Side-chain swaps in a minibinder against a Rhodoferax head GIN domain-containing protein

The starting design is an 82-residue minibinder that lays two helices and a short strand against its target, a head GIN domain-containing protein from Rhodoferax. All structures are computed rather than measured, as is every judgment of whether a change strengthens, weakens or preserves binding.

Target sequence: MFFTSNGIKHATSIFACMVGLAGFPAIVHAQAVAGSNDVAGHGVAVTEARKVRPFNGIRLEAPSGDVVYTVGGAQSVSISAQKNVLPLIVTSVEGGILIIKVHGVMLPNEPVRLVMTGPSLDTLHITGSGRIEMTGAKGAAIHATLSGSGDISVAGQVDALVLDLSGSGSIKASSVKSKSVTVTLSGSGNISAQASQKARVVLSGSGNVGISGNPNVRSVEKNGAGQVSFVE

Starting binder: NKIKIDLTKKEAEDLLFLLQEMYMKAFKALRKIESKSDHSGKGSKKRIKRIEAILPILREMALEIYNYIEENKDSFSDDDDQ

In silico complex, binder last:
Amino acid sequence: MFFTSNGIKHATSIFACMVGLAGFPAIVHAQAVAGSNDVAGHGVAVTEARKVRPFNGIRLEAPSGDVVYTVGGAQSVSISAQKNVLPLIVTSVEGGILIIKVHGVMLPNEPVRLVMTGPSLDTLHITGSGRIEMTGAKGAAIHATLSGSGDISVAGQVDALVLDLSGSGSIKASSVKSKSVTVTLSGSGNISAQASQKARVVLSGSGNVGISGNPNVRSVEKNGAGQVSFVE
Amino acid sequence: NKIKIDLTKKEAEDLLFLLQEMYMKAFKALRKIESKSDHSGKGSKKRIKRIEAILPILREMALEIYNYIEENKDSFSDDDDQ
């Protein structure tokens, strides 16, 4: 007897209900697996520097983690997490992108924090419920992609913003002075941005998109009950 | 007497990722409630109790799914998913 592999998009609601029902296996298994507490995070957070090759983008592919990136200065990457959690957090640079992943099972009970400095990034990508905040952004363009329920926040000034959100998270870019913005939102999340010249918005679902800056060129395609607002 | 669920590799990995997300969100919620209150009302104490009851369930489910993935990693056929 199988669930179909096509059920994953409904999985958040079904698996949240199944988490409540899964108490049967968890109760029995907890009596048999007395050592399961060994994988949960313990102790206070400690800070570790990560020496990585130069990068101009971030992919946060961990179940949790809060990235604070300040544009300016020499490249620096530091992670603060519980001592038994730190080795599970894998950082690598591939194609100029810092990839942050988890090896094994990461169950922290204190925040996982990543503090970074360096040149302005042109690519921000989150899968899941993590957070990236970048301040002091500058350059030609930023492409921010969020798949899930996390948050991306950016401030600064660029020529173009490309914002893609799938899910229920938030992309907050209204503190970026930009000339043009392209927004794709699929789901129930929220996107805010500022554009002085052009805005293109594709909204599918029940989410909200707010564009400030009074752009003269506007293109809006809306498929669903969501809202697109041009706020002044 | 239990419900048996067979998962593809992708489904098991997605579930493990979700369980880990929920675990950390539960702790963030708990810490937020506890940081506000030397004088929590009955509603806050009830929420704390519910969150604390869920945490070990989420942990055990995450470990079971991880062990399932590890026990079956040689049996999974990545090429057949194409």
């Amino acid at each position: 007897m199988f669930f179909t592999s096509n059920g994953i998009k409904h999985a958040t609601s079904i698996f949240a209900c199944m988490v409540g029902l899964a108490g049967f296996p968890a109760i029995v298994h907890a009596q048999a697996v007395a050592g399961s507490n060994d994988v949960a995070g313990h102790g206070v957070a400690v800070t570790e520097a990560r020496k990585v090759r130069p990068f101009n983008g971030i992919r946060l592919e961990a179940p949790s983690g809060d990235v604070v990136y300040t544009v300016g200065g020499a490249q620096s990457v530091s992670i603060s997490a519980q001592k038994n959690v730190l080795p599970l957090i894998v950082t690598s640079v591939e194609g100029g992108i810092l990839i942050i992943k988890v090896h094994g099972v990461m169950l922290p009970n204190e925040p996982v924090r990543l503090v970074m400095t360096g040149p302005s990034l042109d690519t921000l990508h989150i899968t899941g419920s993590g957070r990236i905040e970048m301040t002091g952004a500058k350059g030609a363009a930023i492409h921010a992609t969020l798949s899930g329920s996390g948050d991306i926040s950016v401030a600064g000034q660029v020529d173009a913003l490309v914002l893609d959100l799938s899910g229920s998270g938030s992309i907050k870019a209204s503190s970026v002075k930009s000339k043009s913005v392209t927004v794709t939102l699929s789901g129930s999340g929220n996107i805010s941005a500022q554009a002085s010249q052009k805005a293109r918005v594709v909204l599918s679902g029940s989410g909200n998109v707010g564009i400030s800056g009074n752009p003269n060129v506007r293109s809006v395609e809306k498929n669903g009950a969501g809202q697109v607002s041009f706020v002044e | 007497n239990k419900i048996k669920i067979d998962l593809t590799k992708k489904e098991a990995e997605d579930l493990l990722f979700l369980l880990q997300e929920m675990y950390m969100k539960a702790f963030k919620a708990l810490r937020k409630i506890e940081s506000k209150s030397d004088h929590s009302g009955k509603g806050s104490k009830k929420r704390i109790k519910r969150i604390e009851a869920i945490l070990p369930i989420l942990r055990e489910m995450a470990l079971e799914i991880y062990n399932y993935i590890e026990e079956n990693k040689d049996s999974f056929s990545d090429d057949d998913d194409q």

The binder's first helix, through residues including F17, Q20 and E21, lies across target loops around P63, V105 to E110, and S129. In the second helix, L63 meets the target's helical S36 and V39, and Y66 covers its G104 and V105. The binder's strand touches target F3. Each variant is made from, and compared with, the best design so far, the incumbent. Swaps always name binder residues.

Once K28→P, R31→K and L63→F are adopted, the binder is predicted to bind more loosely. In the first helix, lysine loses the arginine's hydrogen bond to the backbone of target N109 and its salt bridge to E110. The bulkier F63 keeps target V39 but leaves S36. Proline may also strain the first helix, so the cause is unresolved.

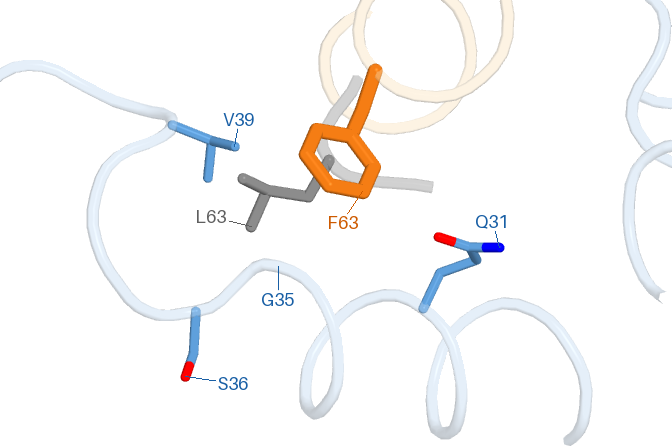
L63→F beside target S36 and V39, with the old side chain gray, the new one orange and target residues blue. Here and below, any dashes link polar atoms that lie close in one sampled model; a bond that most other predictions lack is treated as absent in the text.

The variant K4→I, E11→R, R59→E receives the computed verdict of an impaired binder. Strand position 4 loses a marginal touch on target M1, position 11 stays out of contact, and E59 lies against target L107 as the arginine did. The pose shifts, but these contacts do little to explain the decline.

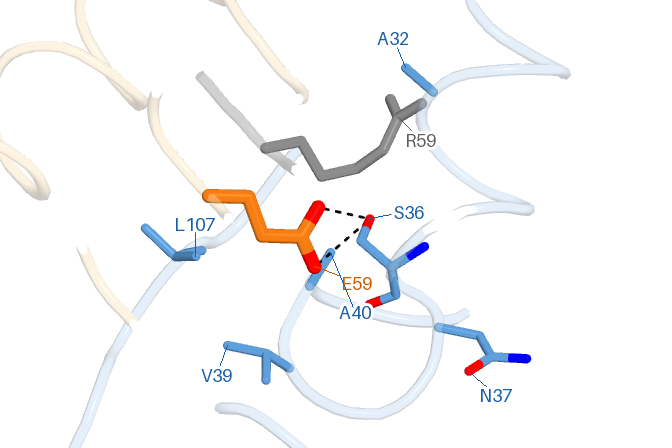
R59→E near target S36, N37 and L107.

In silico, G41→S with L63→V should raise affinity. Loop position 41 makes no lasting contact before or after. The smaller valine retains target S36 and V39, and the binder resettles so that its R59 also reaches S36. A compact side chain may let the second helix sit better, although the serine could contribute indirectly. This variant becomes the incumbent.

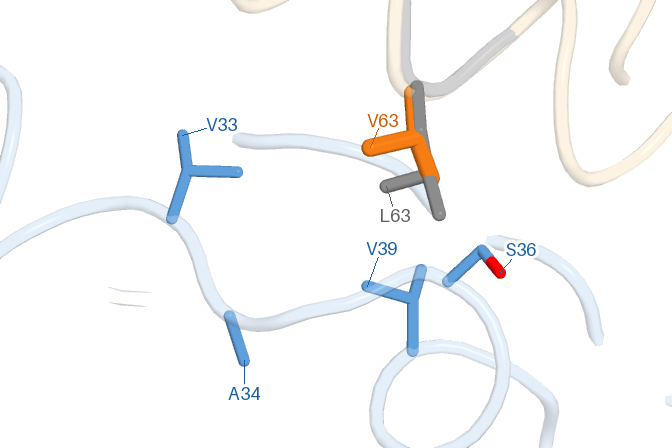
L63→V near target S36 and V39, with the old binder laid onto the new pose.

The combination L16→V, F17→L and E71→N counts as a heavy loser for predicted binding. Valine no longer reaches target V105. Leucine keeps target A62 and P63 and touches T127, but gives up the ring's contacts with E61 and G128. Position 71 is away from the interface. The binder adopts a different pose, suggesting that its first helix needs the larger hydrophobic side chains to stay seated.

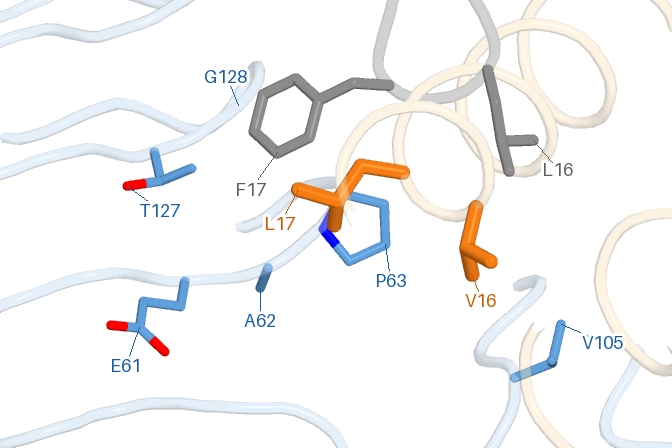
F17→L and L16→V among target E61, A62, P63, V105, T127 and G128.

Consider M24→F, F27→L and D74→S, which together tend to worsen modelled binding. The flexible M24 touches target S64, P108, E110 and P111, whereas the rigid ring reaches only S64 and perhaps fits this space poorly. L27 keeps target N109, and position 74 has no partner. As the pose shifts, the binder's I5 also leaves target F3.

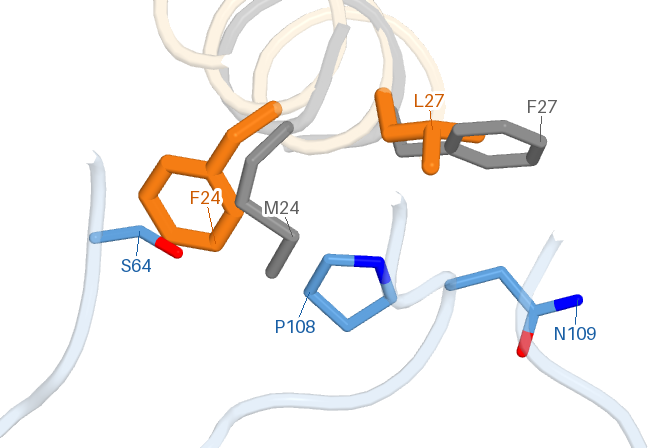
M24→F and F27→L near target S64, P108 and N109, with the old binder laid onto the new pose.

Predicted binding under R31→V and Y66→L is severely impaired, and no reliable pose emerges. In the incumbent, R31 donates a hydrogen bond to the backbone of target N109, which a valine side chain cannot do. Y66 spreads its flat ring over target G104 and V105, a surface leucine may cover less well. Either loss could be responsible.

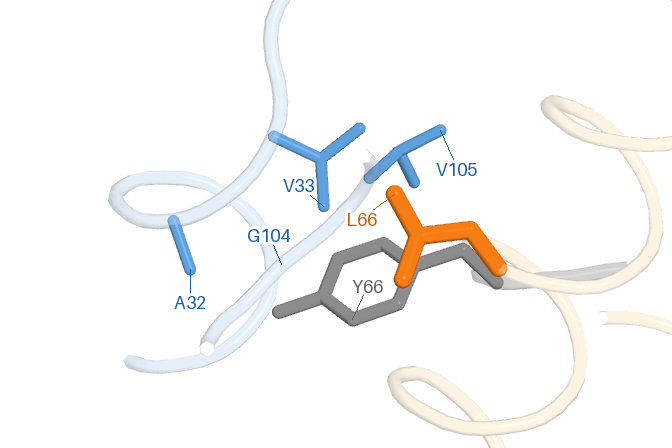
Y66→L beside target G104 and V105, with the variant laid onto the incumbent's pose.

With K2→R, Q20→N and Y66→E in place, the binder is expected to bind far more loosely, and its position becomes uncertain. The incumbent's Q20 lies among target P63, V105 and L107 and hydrogen-bonds to the M106 backbone. Asparagine, one carbon shorter, may not reach. Glutamate at 66 would put charge on a largely nonpolar patch, while the swap at 2, beside target F2 and T4, conserves charge.

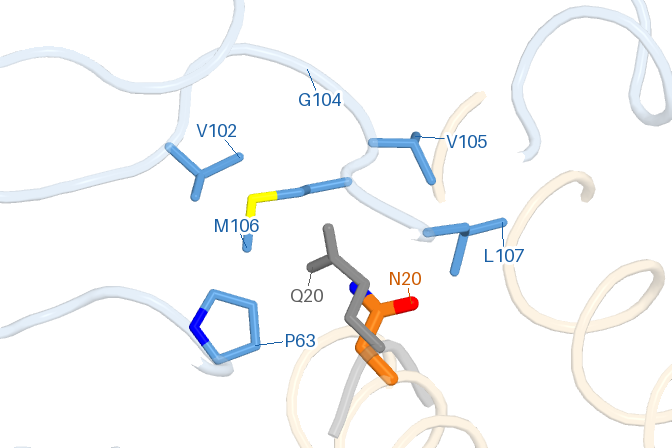
Q20→N near target P63, V105, M106 and L107, with the variant laid onto the incumbent's pose.

For E60→D with E70→P, both in the second helix, the computed verdict is a roughly equivalent binder. Aspartate turns a glancing contact with target S36 into a hydrogen bond, and position 70 remains unengaged. The binder's Y68 meanwhile loses target M1, so gain and loss may cancel. The incumbent stays.

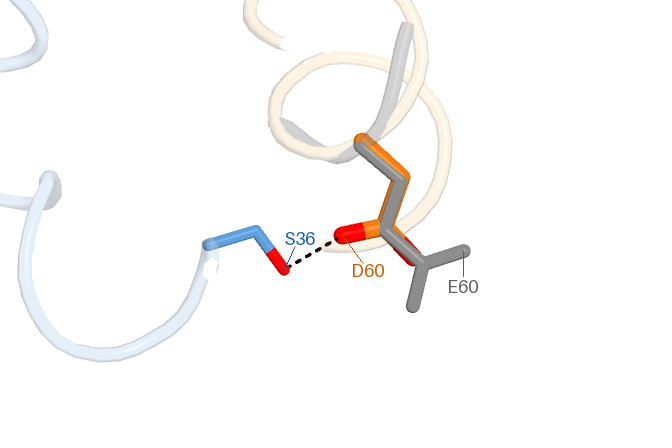
E60→D beside target S36, with the old binder laid onto the new pose.

By calculation, F27→S and Y68→F should lower affinity. Both keep their partners, target N109 and M1 respectively. The losses appear elsewhere as the pose shifts: the binder's I5 gives up its backbone hydrogen bond to target M1 and its contact with F3, and L16 leaves target V105. The local contacts do not explain this movement.

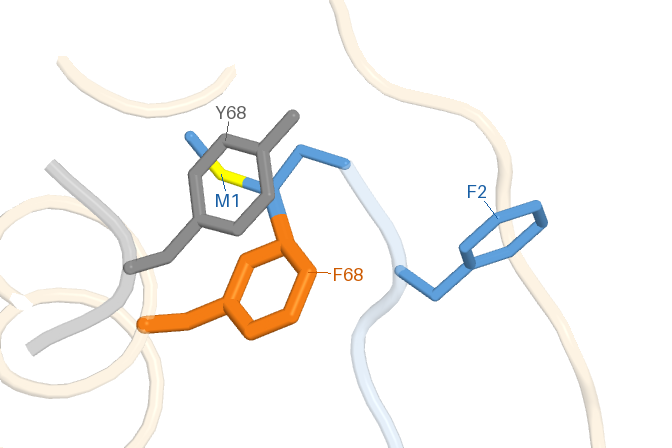
Y68→F beside target M1 and F2.

The pair Q20→F and E21→L ranks as a decided loser for predicted binding, with no dependable placement on the target. Besides removing the Q20 bond to target M106, it removes the hydrogen bonds from E21 to both the backbone and side chain of target S129. Hydrophobic replacements probably leave these polar groups unsatisfied.

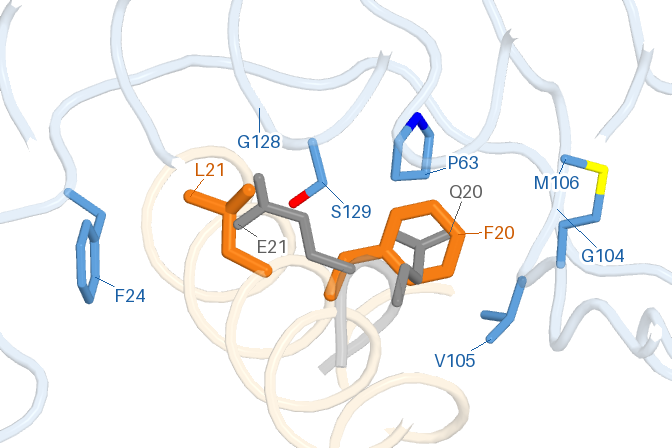
Q20→F and E21→L near target P63, M106 and S129.

Next come F17→P and E64→R, which tend to worsen modelled binding greatly. Proline loses all the ring's contacts, with target E61, A62, P63 and G128, and may distort the first helix. Position 64 loses faint contacts with target M1 and F3. The binder's Y23 and F27 gain contacts around target P108 to P111, but its strand slips from M1, F2 and F3.

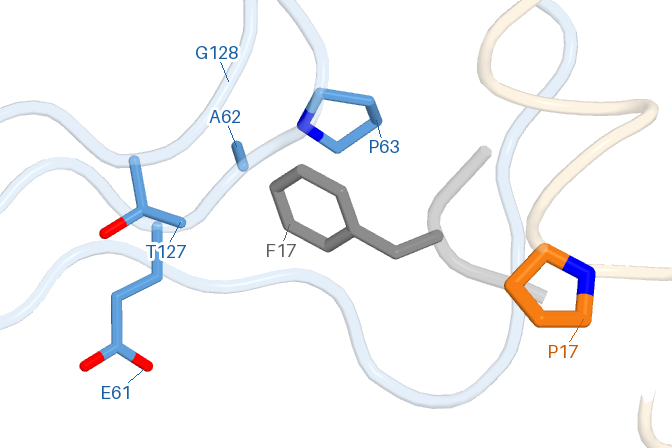
F17→P opposite target E61, A62, P63 and G128.

Computed binding under F27→A, E34→K and L55→K is improved. Alanine still touches target N109, and the long, polar K55 reaches from the second helix to hydrogen-bond with it, where leucine made no contact. The binder's Y23 also gains a hydrogen bond to N109, and R31 settles against target E110. Position 34 has no partner. Since leucine and serine at 27 appeared in poorer variants, the new bonds are a likelier explanation than shrinking that residue alone. All three swaps pass into the incumbent.

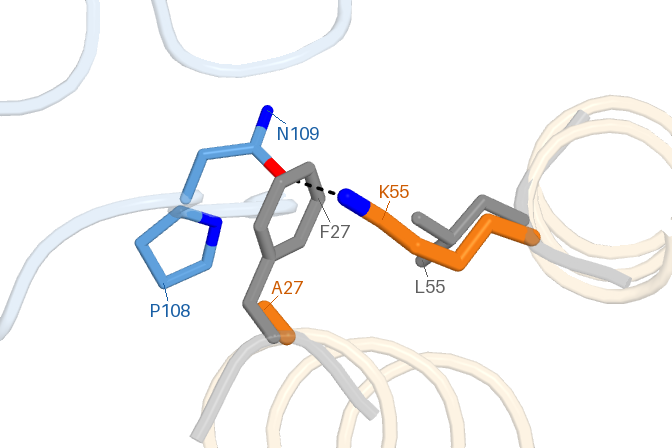
F27→A and L55→K near target P108 and N109, with the old binder laid onto the new pose.

Once Q20→S, Y23→H and I57→L are introduced, the binder is predicted to bind much more weakly, and no pose can be trusted. Serine is probably too short to reach the backbone of target M106, and histidine may not reproduce the tyrosine's cover of target L107 and bond to N109. I57 lies outside the interface. As before, replacing Q20 accompanies a large decline, though never as a lone swap.

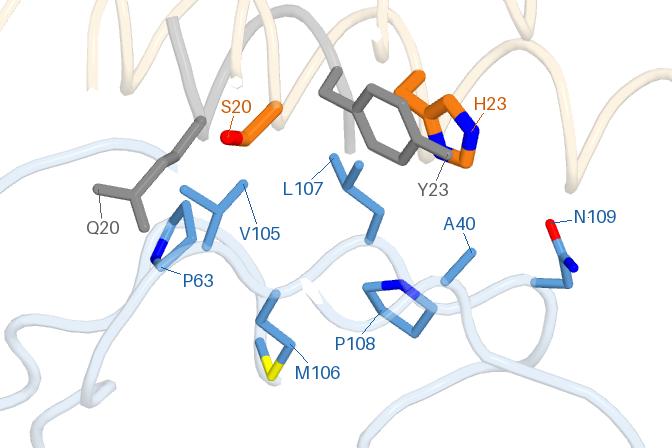
Q20→S and Y23→H near target P63, M106, L107 and N109.

The variant M24→S, P56→A, R59→K is judged computationally to be an improved binder. Serine replaces a nonpolar contact with target S64 by a hydrogen bond, suiting that small polar partner. K59 still touches target S36 and L107 and bonds to N37, though the arginine's bond to S36 goes. A56 contacts nothing but may steady the second helix. The binder's E21 draws closer to target S129, while A27 and I65 leave target N109 and F3. No swap can be credited alone, and all three are carried forward.

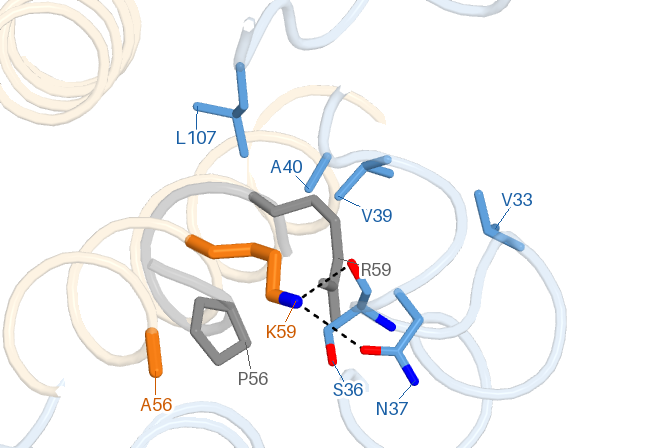
R59→K and P56→A near target S36, N37 and L107.

In silico, I5→V, H39→P and K45→L should leave affinity about the same. Strand position 5 loses its backbone hydrogen bond to target M1 and its contact with F3, while positions 39 and 45 stay clear of the target. That contact may therefore be dispensable, unless the other swaps compensate. The incumbent is retained.

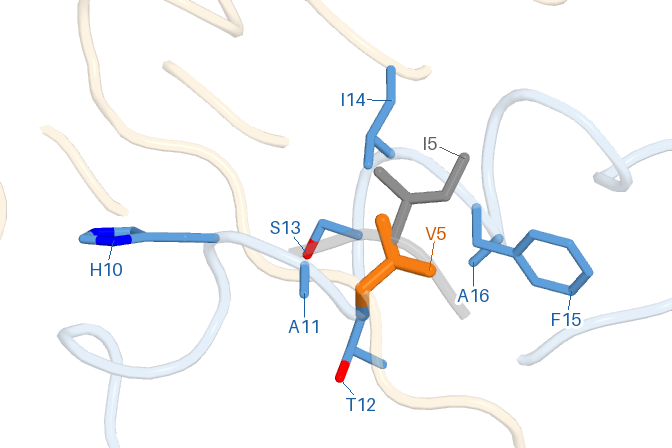
I5→V near target H10 to A16, with the old binder laid onto the new pose.

The best design overall thus carries M24→S, F27→A, E34→K, G41→S, L55→K, P56→A, R59→K and L63→V. It is predicted to bind far better than the starting design, with a confidently modelled interface.

Final binder: NKIKIDLTKKEAEDLLFLLQEMYSKAAKALRKIKSKSDHSSKGSKKRIKRIEAIKAILKEMAVEIYNYIEENKDSFSDDDDQ

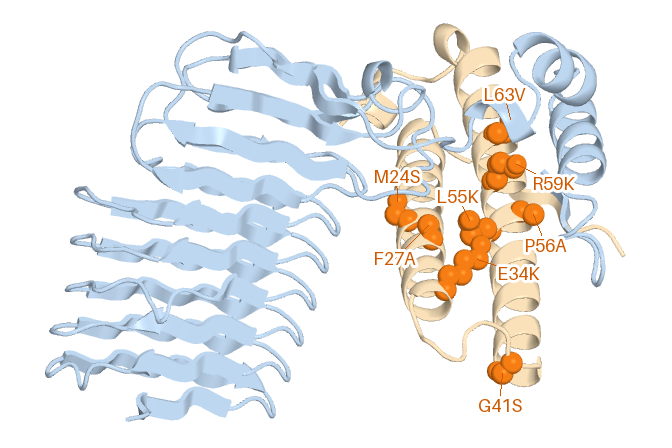
The final complex, with the target pale blue, the binder pale orange and side chains that differ from the start as orange spheres.

The predictions, all drawn from grouped swaps, favor a binder that combines nonpolar cover of the target's loops with well-placed hydrogen bonds. The cover comes from leucine at 16 against target V105 and aromatic rings at 17, 23 and 66 over target P63, L107 and G104 to V105. The bonds come from glutamine at 20 to the target's M106 backbone, glutamate at 21 to its S129, and Y23, R31 and K55 converging on its N109. The favored design also has serine at 24 for target S64, lysine at 59 for target N37 and a compact valine at 63 against target V39. The predictions argue against shortening the side chains at 16, 20 or 31, replacing the rings at 17, 23 or 66, making 20 and 21 hydrophobic, adding bulky rings at 24 or 63, and putting proline in the first helix.